Side-chain replacements in a nanobody against a Pseudomonas DUF427 protein

An arginine stood out at the modelled binding site on the DUF427 domain-containing protein of Pseudomonas sp. Bc-h. Set in a strand beside a hydrophobic patch and several glutamates, it contacted both CDR1 and CDR3 of the starting nanobody. All structures and binding effects described here were inferred by computation, not observed in experiments.

Target sequence: MKIPGPDHPITISPLKGRVTVQFKGVQVAQSDKALELKEAQYPAVIYVPRSDISIEHYVRTEHRTHCPYKGDASYFSLTADGQSAENAVWTYEEAYPSVKEIEGHVAFYPDKVTLKVH

Starting nanobody: QVQLVESGGGLVQAEGSLRLSCLVSGDEFGGGDLGWYRQAPGKQREFVARIGYRDRTNYADSVRGRFTISKDNSKKTLYLQMGSLQPEDTAVYYCRLRFLGSYWGQGTQVTVSS

The two are predicted to dock like this:
């Protein structure tokens, strides 16, 4: 477990506005309570509360990854209208203490969905 | 929230059969990883069977060939067909759903007499 600091900053803040997420023209999430995670020099990542997803489009997979700063990620595929995107969504079910706020949230790969902030 | 309710347990003779059911009260059923676990007195809860992504099934070695896991999406119900039951299969059987976390049922007692 690595701790964020000046060499690798991580900040989490409420995202202003409404987030919508679409997969193949189907809305799979809508939230007024999303979080924005900024990490080092990486693009910001929007985290949507699990309560705000349209759960019928999400299928839990067996894929897992590890982040030294955030912990172990679990994954979902998205399905809509007979189409699917494998492992398009990730979540940290037991996030490390420094990023505990993203527990109970999901994030999306930007090349697999259309995410808009209104 | 999501609730899981097991049924179908009971007392059965060795070599007998039982079918366990688990009714799930949430839409997480459709995209979740579903399984059965069991706990005998004085032992740790152990994996029995799971049905997950793309309906892939897995079984503990001790039950392979005797137990069959299945589900009915329209009824949001998970099943465990148990055949050739032996006294060592005696345990409380628990249903599990994994989606954005884990949900467990209260358990149903299976007792196999010799």
């Amino acid at each position: 477990m690595k701790i964020p600091g000046p060499d690798h900053p991580i900040t989490i803040s409420p995202l202003k506005g409404r987030v919508t997420v679409q997969f193949k023209g189907v809305q799979v999430a809508q939230s007024d309570k999303a979080l924005e995670l900024k990490e080092a020099q990486y693009p910001a990542v929007i985290y949507v509360p699990r309560s705000d997803i349209s759960i019928e489009h999400y299928v839990r997979t067996e894929h897992r990854t590890h982040c030294p700063y955030k912990g172990d990620a679990s994954y979902f595929s998205l399905t809509a209208d007979g189409q699917s995107a494998e492992n398009a969504v990730w979540t940290y079910e037991e996030a490390y203490p420094s990023v505990k706020e993203i527990e109970g949230h999901v994030a999306f790969y930007p090349d697999k969905v259309t995410l808009k902030v209104h | 929230q999501v609730q899981l309710v097991e049924s179908g347990g009971g007392l059965v003779q060795a070599e007998g059969s039982l079918r366990l059911s688990c009714l799930v009260s949430g839409d997480e059923f459709g995209g979740g990883d579903l399984g059965w676990y069991r706990q005998a007195p004085g032992k740790q809860r152990e994996f029995v069977a799971r049905i997950g992504y793309r309906d892939r099934t897995n079984y503990a070695d001790s039950v392979r060939g005797r137990f069959t896991i299945s589900k009915d999406n329209s009824k949001k119900t998970l099943y465990l067909q148990m055949g050739s039951l032996q006294p060592e299969d005696t345990a409380v059987y628990y249903c599990r759903l994994r989606f954005l976390g884990s949900y467990w049922g209260q358990g149903t007692q299976v007792t196999v007499s010799s």

Numbering runs sequentially along each chain, not by an antibody scheme, which makes that arginine target Arg60. Each mutant was built from, and compared with, the best design so far, called the working design.

The first mutant changed leucine 100 to tyrosine in CDR3. The leucine had rested against target Arg50, Phe76, Thr91 and Val106, with a backbone hydrogen bond to that arginine. This mutant was predicted to bind far worse. No reliable binding arrangement emerged, perhaps because a polar hydroxyl suited this largely hydrophobic pocket poorly.

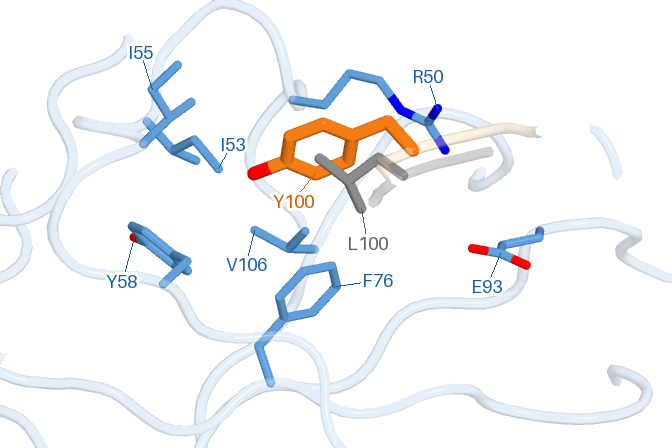
Leucine 100 (gray) to tyrosine (orange), overlaid on the earlier pose, with target residues including Arg50, Phe76 and Val106 in blue. Here and below, any dashes link polar atoms that lie close in one sampled model; the text goes by what most predictions agree on, which may be fewer bonds.

In CDR1, glycine 31 to tryptophan altered a residue whose backbone hydrogen-bonded to that of target Arg60. The replacement was expected to reduce affinity sharply. The nanobody could not be placed with confidence, and so close a backbone approach may have left little room for a side chain.

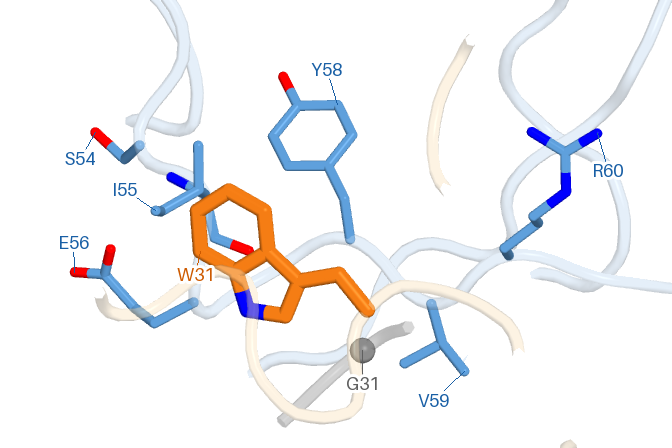
Glycine 31 to tryptophan, overlaid on the earlier pose near target Tyr58, Val59 and Arg60.

Next came phenylalanine 99 to methionine in CDR3. The ring had lain against target Ile55, Tyr58 and Phe76, while the backbone hydrogen-bonded to Arg60. The mutant was expected to be a much weaker binder. Its placement was uncertain, suggesting that a flexible hydrophobic chain could not substitute for a flat ring.

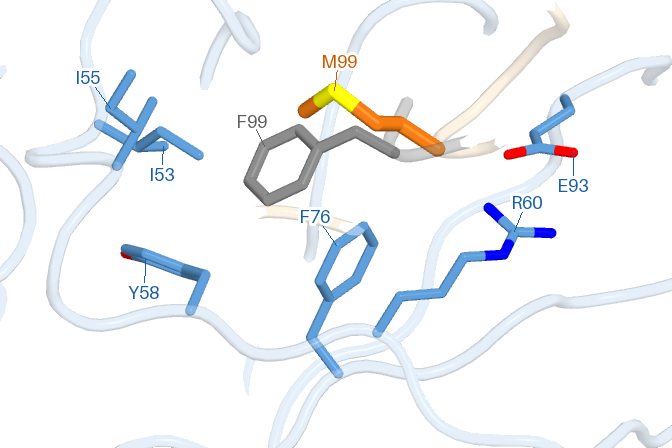
Phenylalanine 99 to methionine, overlaid on the earlier pose beside target Ile55, Tyr58 and Phe76.

Arginine 98 to lysine changed a CDR3 residue that leaned on target Arg60, close to the positive charges of both Arg60 and Arg64. This was expected to enhance affinity, and the mutant became the working design. Lys98 still touched Arg60 but was no longer close to Arg64, so the smaller side chain probably eased repulsion.

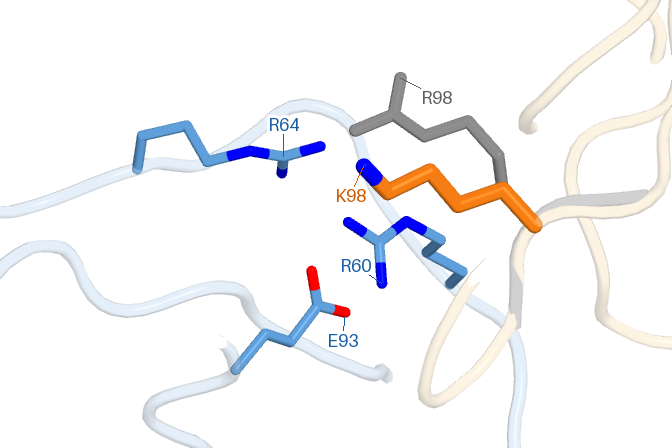
Arginine 98 to lysine, with target Arg60, Arg64 and Glu93.

In CDR2, tyrosine 53 to tryptophan replaced a residue that contacted target Val59 and Thr61 and hydrogen-bonded to Ser77. The mutant was predicted to bind much worse. No dependable complex was found, possibly because the bulkier ring fitted poorly and lacked tyrosine's hydroxyl.

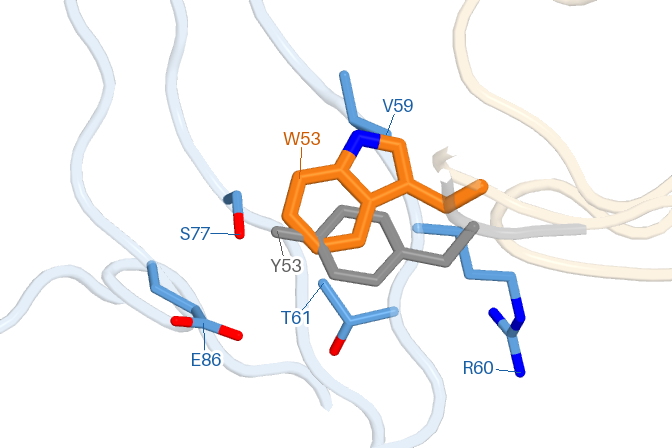
Tyrosine 53 to tryptophan, overlaid on the earlier pose near target Val59, Thr61 and Ser77.

Phenylalanine 99 to histidine exchanged the ring lying against target Ile55, Tyr58 and Phe76 for a smaller one. The replacement was expected to reduce affinity greatly. The nanobody adopted a different pose in which His99 had no consistent partner, so this ring was probably too polar for the patch.

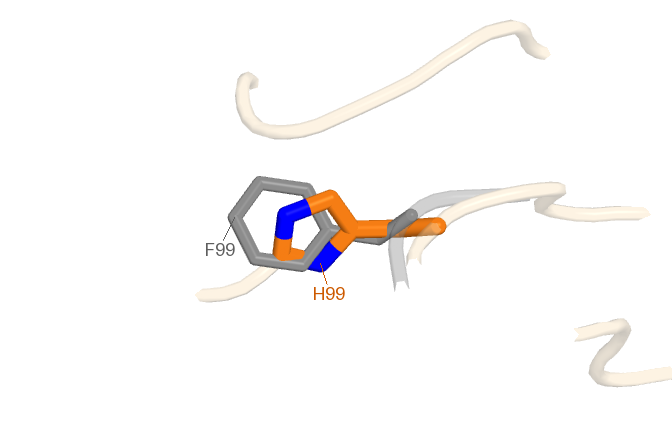
Phenylalanine 99 to histidine, with the earlier nanobody overlaid on the new pose.

Leucine 100 to phenylalanine returned to the residue seated among target Arg50, Phe76, Thr91 and Val106. This mutant was predicted to bind better, and Phe100 joined Lys98 in the working design. The ring touched target Arg50, Phe76 and Val106 and newly reached Ile53. Nanobody Tyr53 also settled against target Ser77, although hydrogen bonds to target Arg50 from the position 100 backbone and nanobody Tyr103 were lost. Fuller hydrophobic packing likely outweighed those losses, and the contrast with tyrosine pointed to its hydroxyl as the earlier problem.

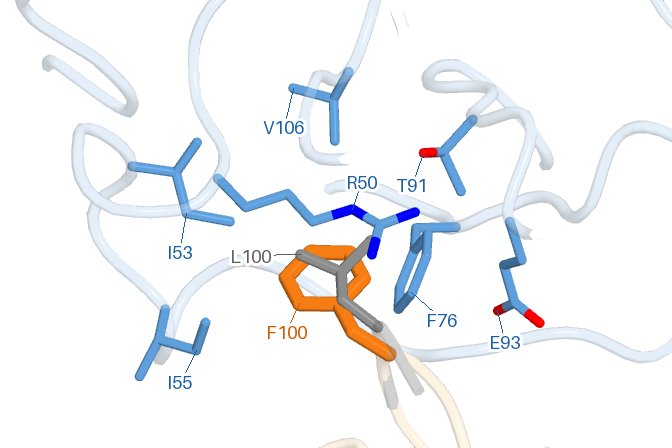
Leucine 100 to phenylalanine, with target Arg50, Ile53, Phe76 and Val106.

Glycine 101 to proline altered a CDR3 residue that only grazed target Arg60 and Glu93. The result was expected to be a far weaker binder. It had no convincing placement, and proline's constrained backbone may have distorted the loop carrying Phe99 and Phe100.

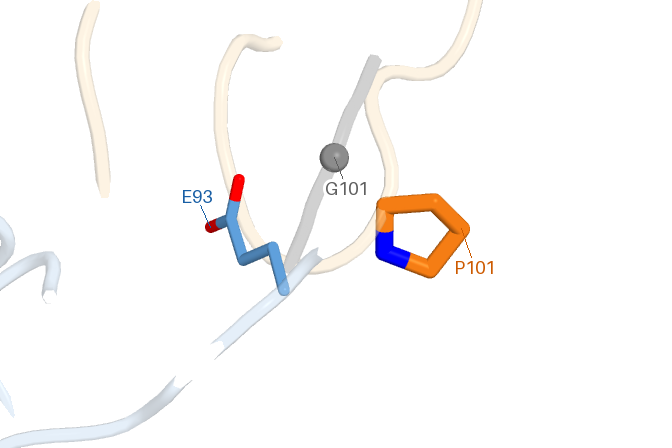
Glycine 101 to proline, overlaid on the earlier pose near target Glu93.

In CDR1, aspartate 27 to phenylalanine replaced a residue that touched target Ile55 and sat near the similarly charged Glu56. The mutant was predicted to bind far worse. It gave no trustworthy complex, and the old contacts did not explain why, since removing a repulsion might have been expected to help.

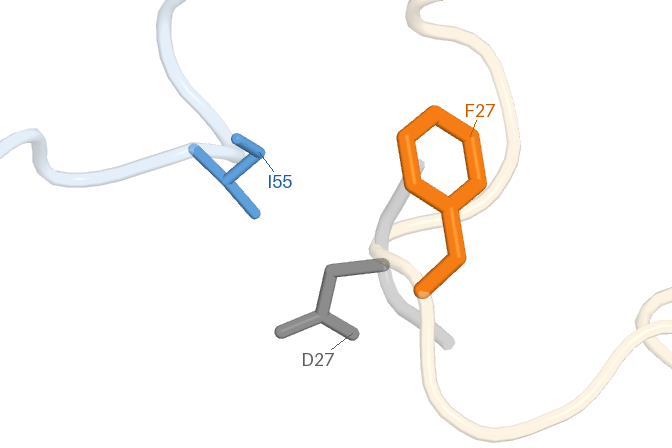
Aspartate 27 to phenylalanine, overlaid on the earlier pose beside target Ile55.

Phenylalanine 99 to glutamine put an amide where the ring had met target Ile55, Tyr58 and Phe76. This was expected to reduce affinity severely. The pose changed, leaving Gln99 just brushing target His63, which suggested that the nonpolar ring had helped anchor the original arrangement.

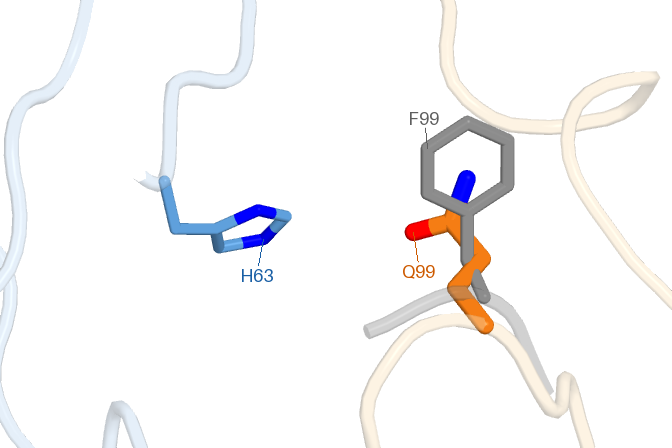
Phenylalanine 99 to glutamine near target His63, with the earlier nanobody overlaid on the new pose.

Glycine 101 to aspartate added a charge where the nanobody had only skimmed target Arg60 and Glu93. The mutant was expected to be a stronger binder, and Asp101 was carried into the working design. It made no persistent target contact itself, but nanobody Lys98 gained a salt bridge to target Glu93. The benefit was therefore probably indirect, perhaps through the positioning of CDR3.

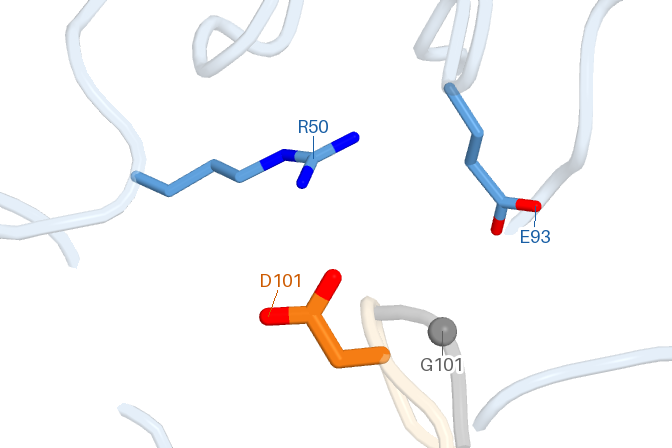
Glycine 101 to aspartate, with target Arg50 and Glu93.

Glycine 31 to serine placed a small side chain on the backbone paired with target Arg60. This mutant was predicted to bind much worse. Yet Ser31 kept that pairing and added hydrogen bonds to the backbone of target Ile55 and Tyr58, while nanobody Asp101 gained a salt bridge to target Arg50. The contacts did not explain the result, although serine and tryptophan together hinted that the loop depended on glycine's small size or conformational freedom.

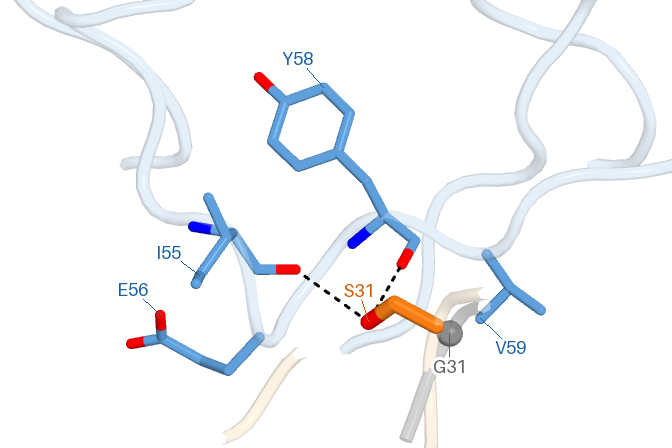
Glycine 31 to serine, with target Ile55, Glu56, Tyr58 and Val59.

Phenylalanine 100 to serine changed the residue nestled among target Arg50, Ile53, Phe76, Thr91 and Val106. The replacement was expected to reduce affinity greatly. No well-defined complex remained, presumably because a small polar side chain left the pocket unfilled.

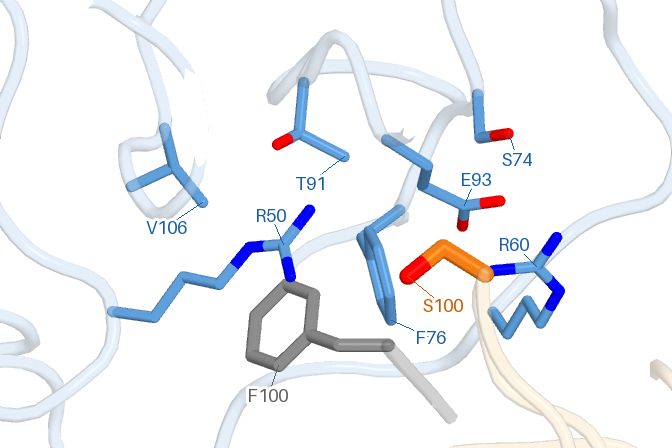
Phenylalanine 100 to serine, overlaid on the earlier pose near target Phe76, Thr91 and Val106.

Phenylalanine 99 to tyrosine added a hydroxyl to the ring contacting target Ile55, Tyr58 and Phe76. The mutant was expected to be a much weaker binder. Tyr99 retained Ile55, Phe76 and the backbone bond to Arg60, but lost Tyr58. Elsewhere, nanobody Arg50 lost its salt bridge to target Glu62, and nanobody Tyr53 its packing against target Ser77, although nanobody Asp27 escaped the like charge of target Glu56. Accommodating the hydroxyl may have nudged the wider interface out of fit.

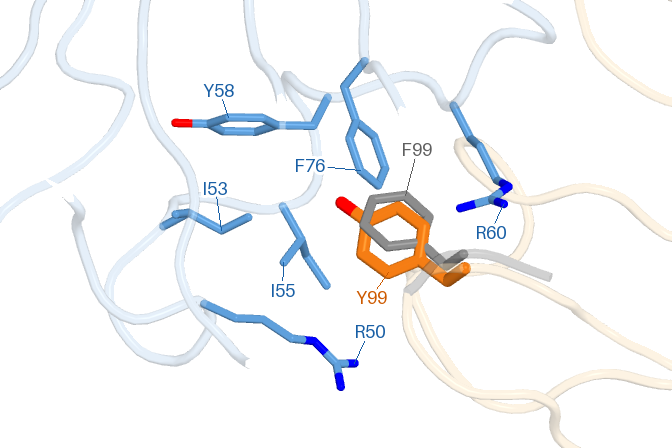
Phenylalanine 99 to tyrosine, with target Ile55, Tyr58, Arg60 and Phe76.

In CDR2, arginine 54 to tyrosine replaced the salt-bridge partner of target Glu86. The mutant was predicted to bind far worse. Its position on the target was unresolved, plausibly because a neutral ring could not supply the charge pairing.

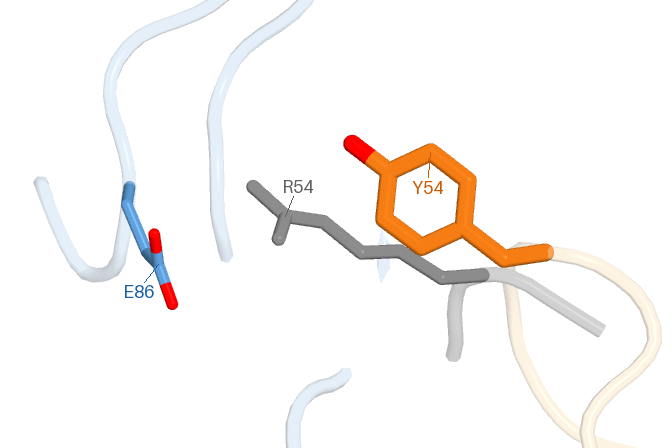
Arginine 54 to tyrosine, overlaid on the earlier pose beside target Glu86.

Arginine 56 to serine changed another CDR2 residue, this one salt-bridged to target Glu62. The replacement was expected to reduce affinity sharply. Ser56 scarcely reached the glutamate, and likely lacked both the length and the charge to engage it.

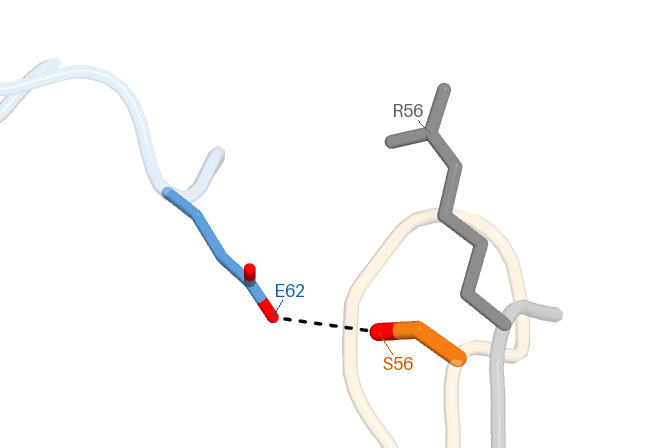
Arginine 56 to serine, with target Glu62.

The best design overall combined arginine 98 to lysine, leucine 100 to phenylalanine and glycine 101 to aspartate, all in CDR3. It was predicted to bind far better than the starting nanobody, with a confidently modelled interface.

Final nanobody: QVQLVESGGGLVQAEGSLRLSCLVSGDEFGGGDLGWYRQAPGKQREFVARIGYRDRTNYADSVRGRFTISKDNSKKTLYLQMGSLQPEDTAVYYCRLKFFDSYWGQGTQVTVSS

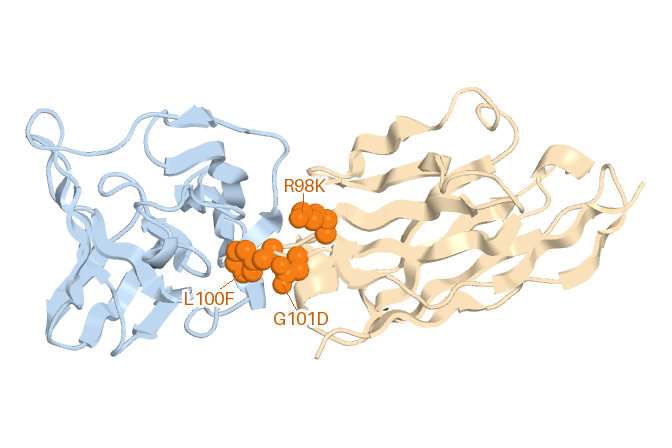
The whole final complex, with the target pale blue, the nanobody pale orange and its changed side chains Lys98, Phe100 and Asp101 as orange spheres.

For this target, the predictions favored a binder built around adjacent phenylalanines: Phe99 against target Ile55, Tyr58 and Phe76, and Phe100 in the pocket lined by target Ile53, Phe76 and Val106. Beside them, they preferred lysine to arginine at binder position 98, near target Arg60 and Glu93, and aspartate at 101 as an apparent indirect support. They also favored keeping binder Gly31 for backbone pairing with target Arg60, Tyr53 for its hydrogen bond to target Ser77, and Arg54 and Arg56 opposite target Glu86 and Glu62.

The predictions argued against polar, flexible or hydroxyl-bearing substitutes for the phenylalanines, proline at 101, tryptophan at 53, phenylalanine in place of Asp27, and removal of the positive charge at 54 or 56. They also disfavored a side chain at 31, even one that added hydrogen bonds.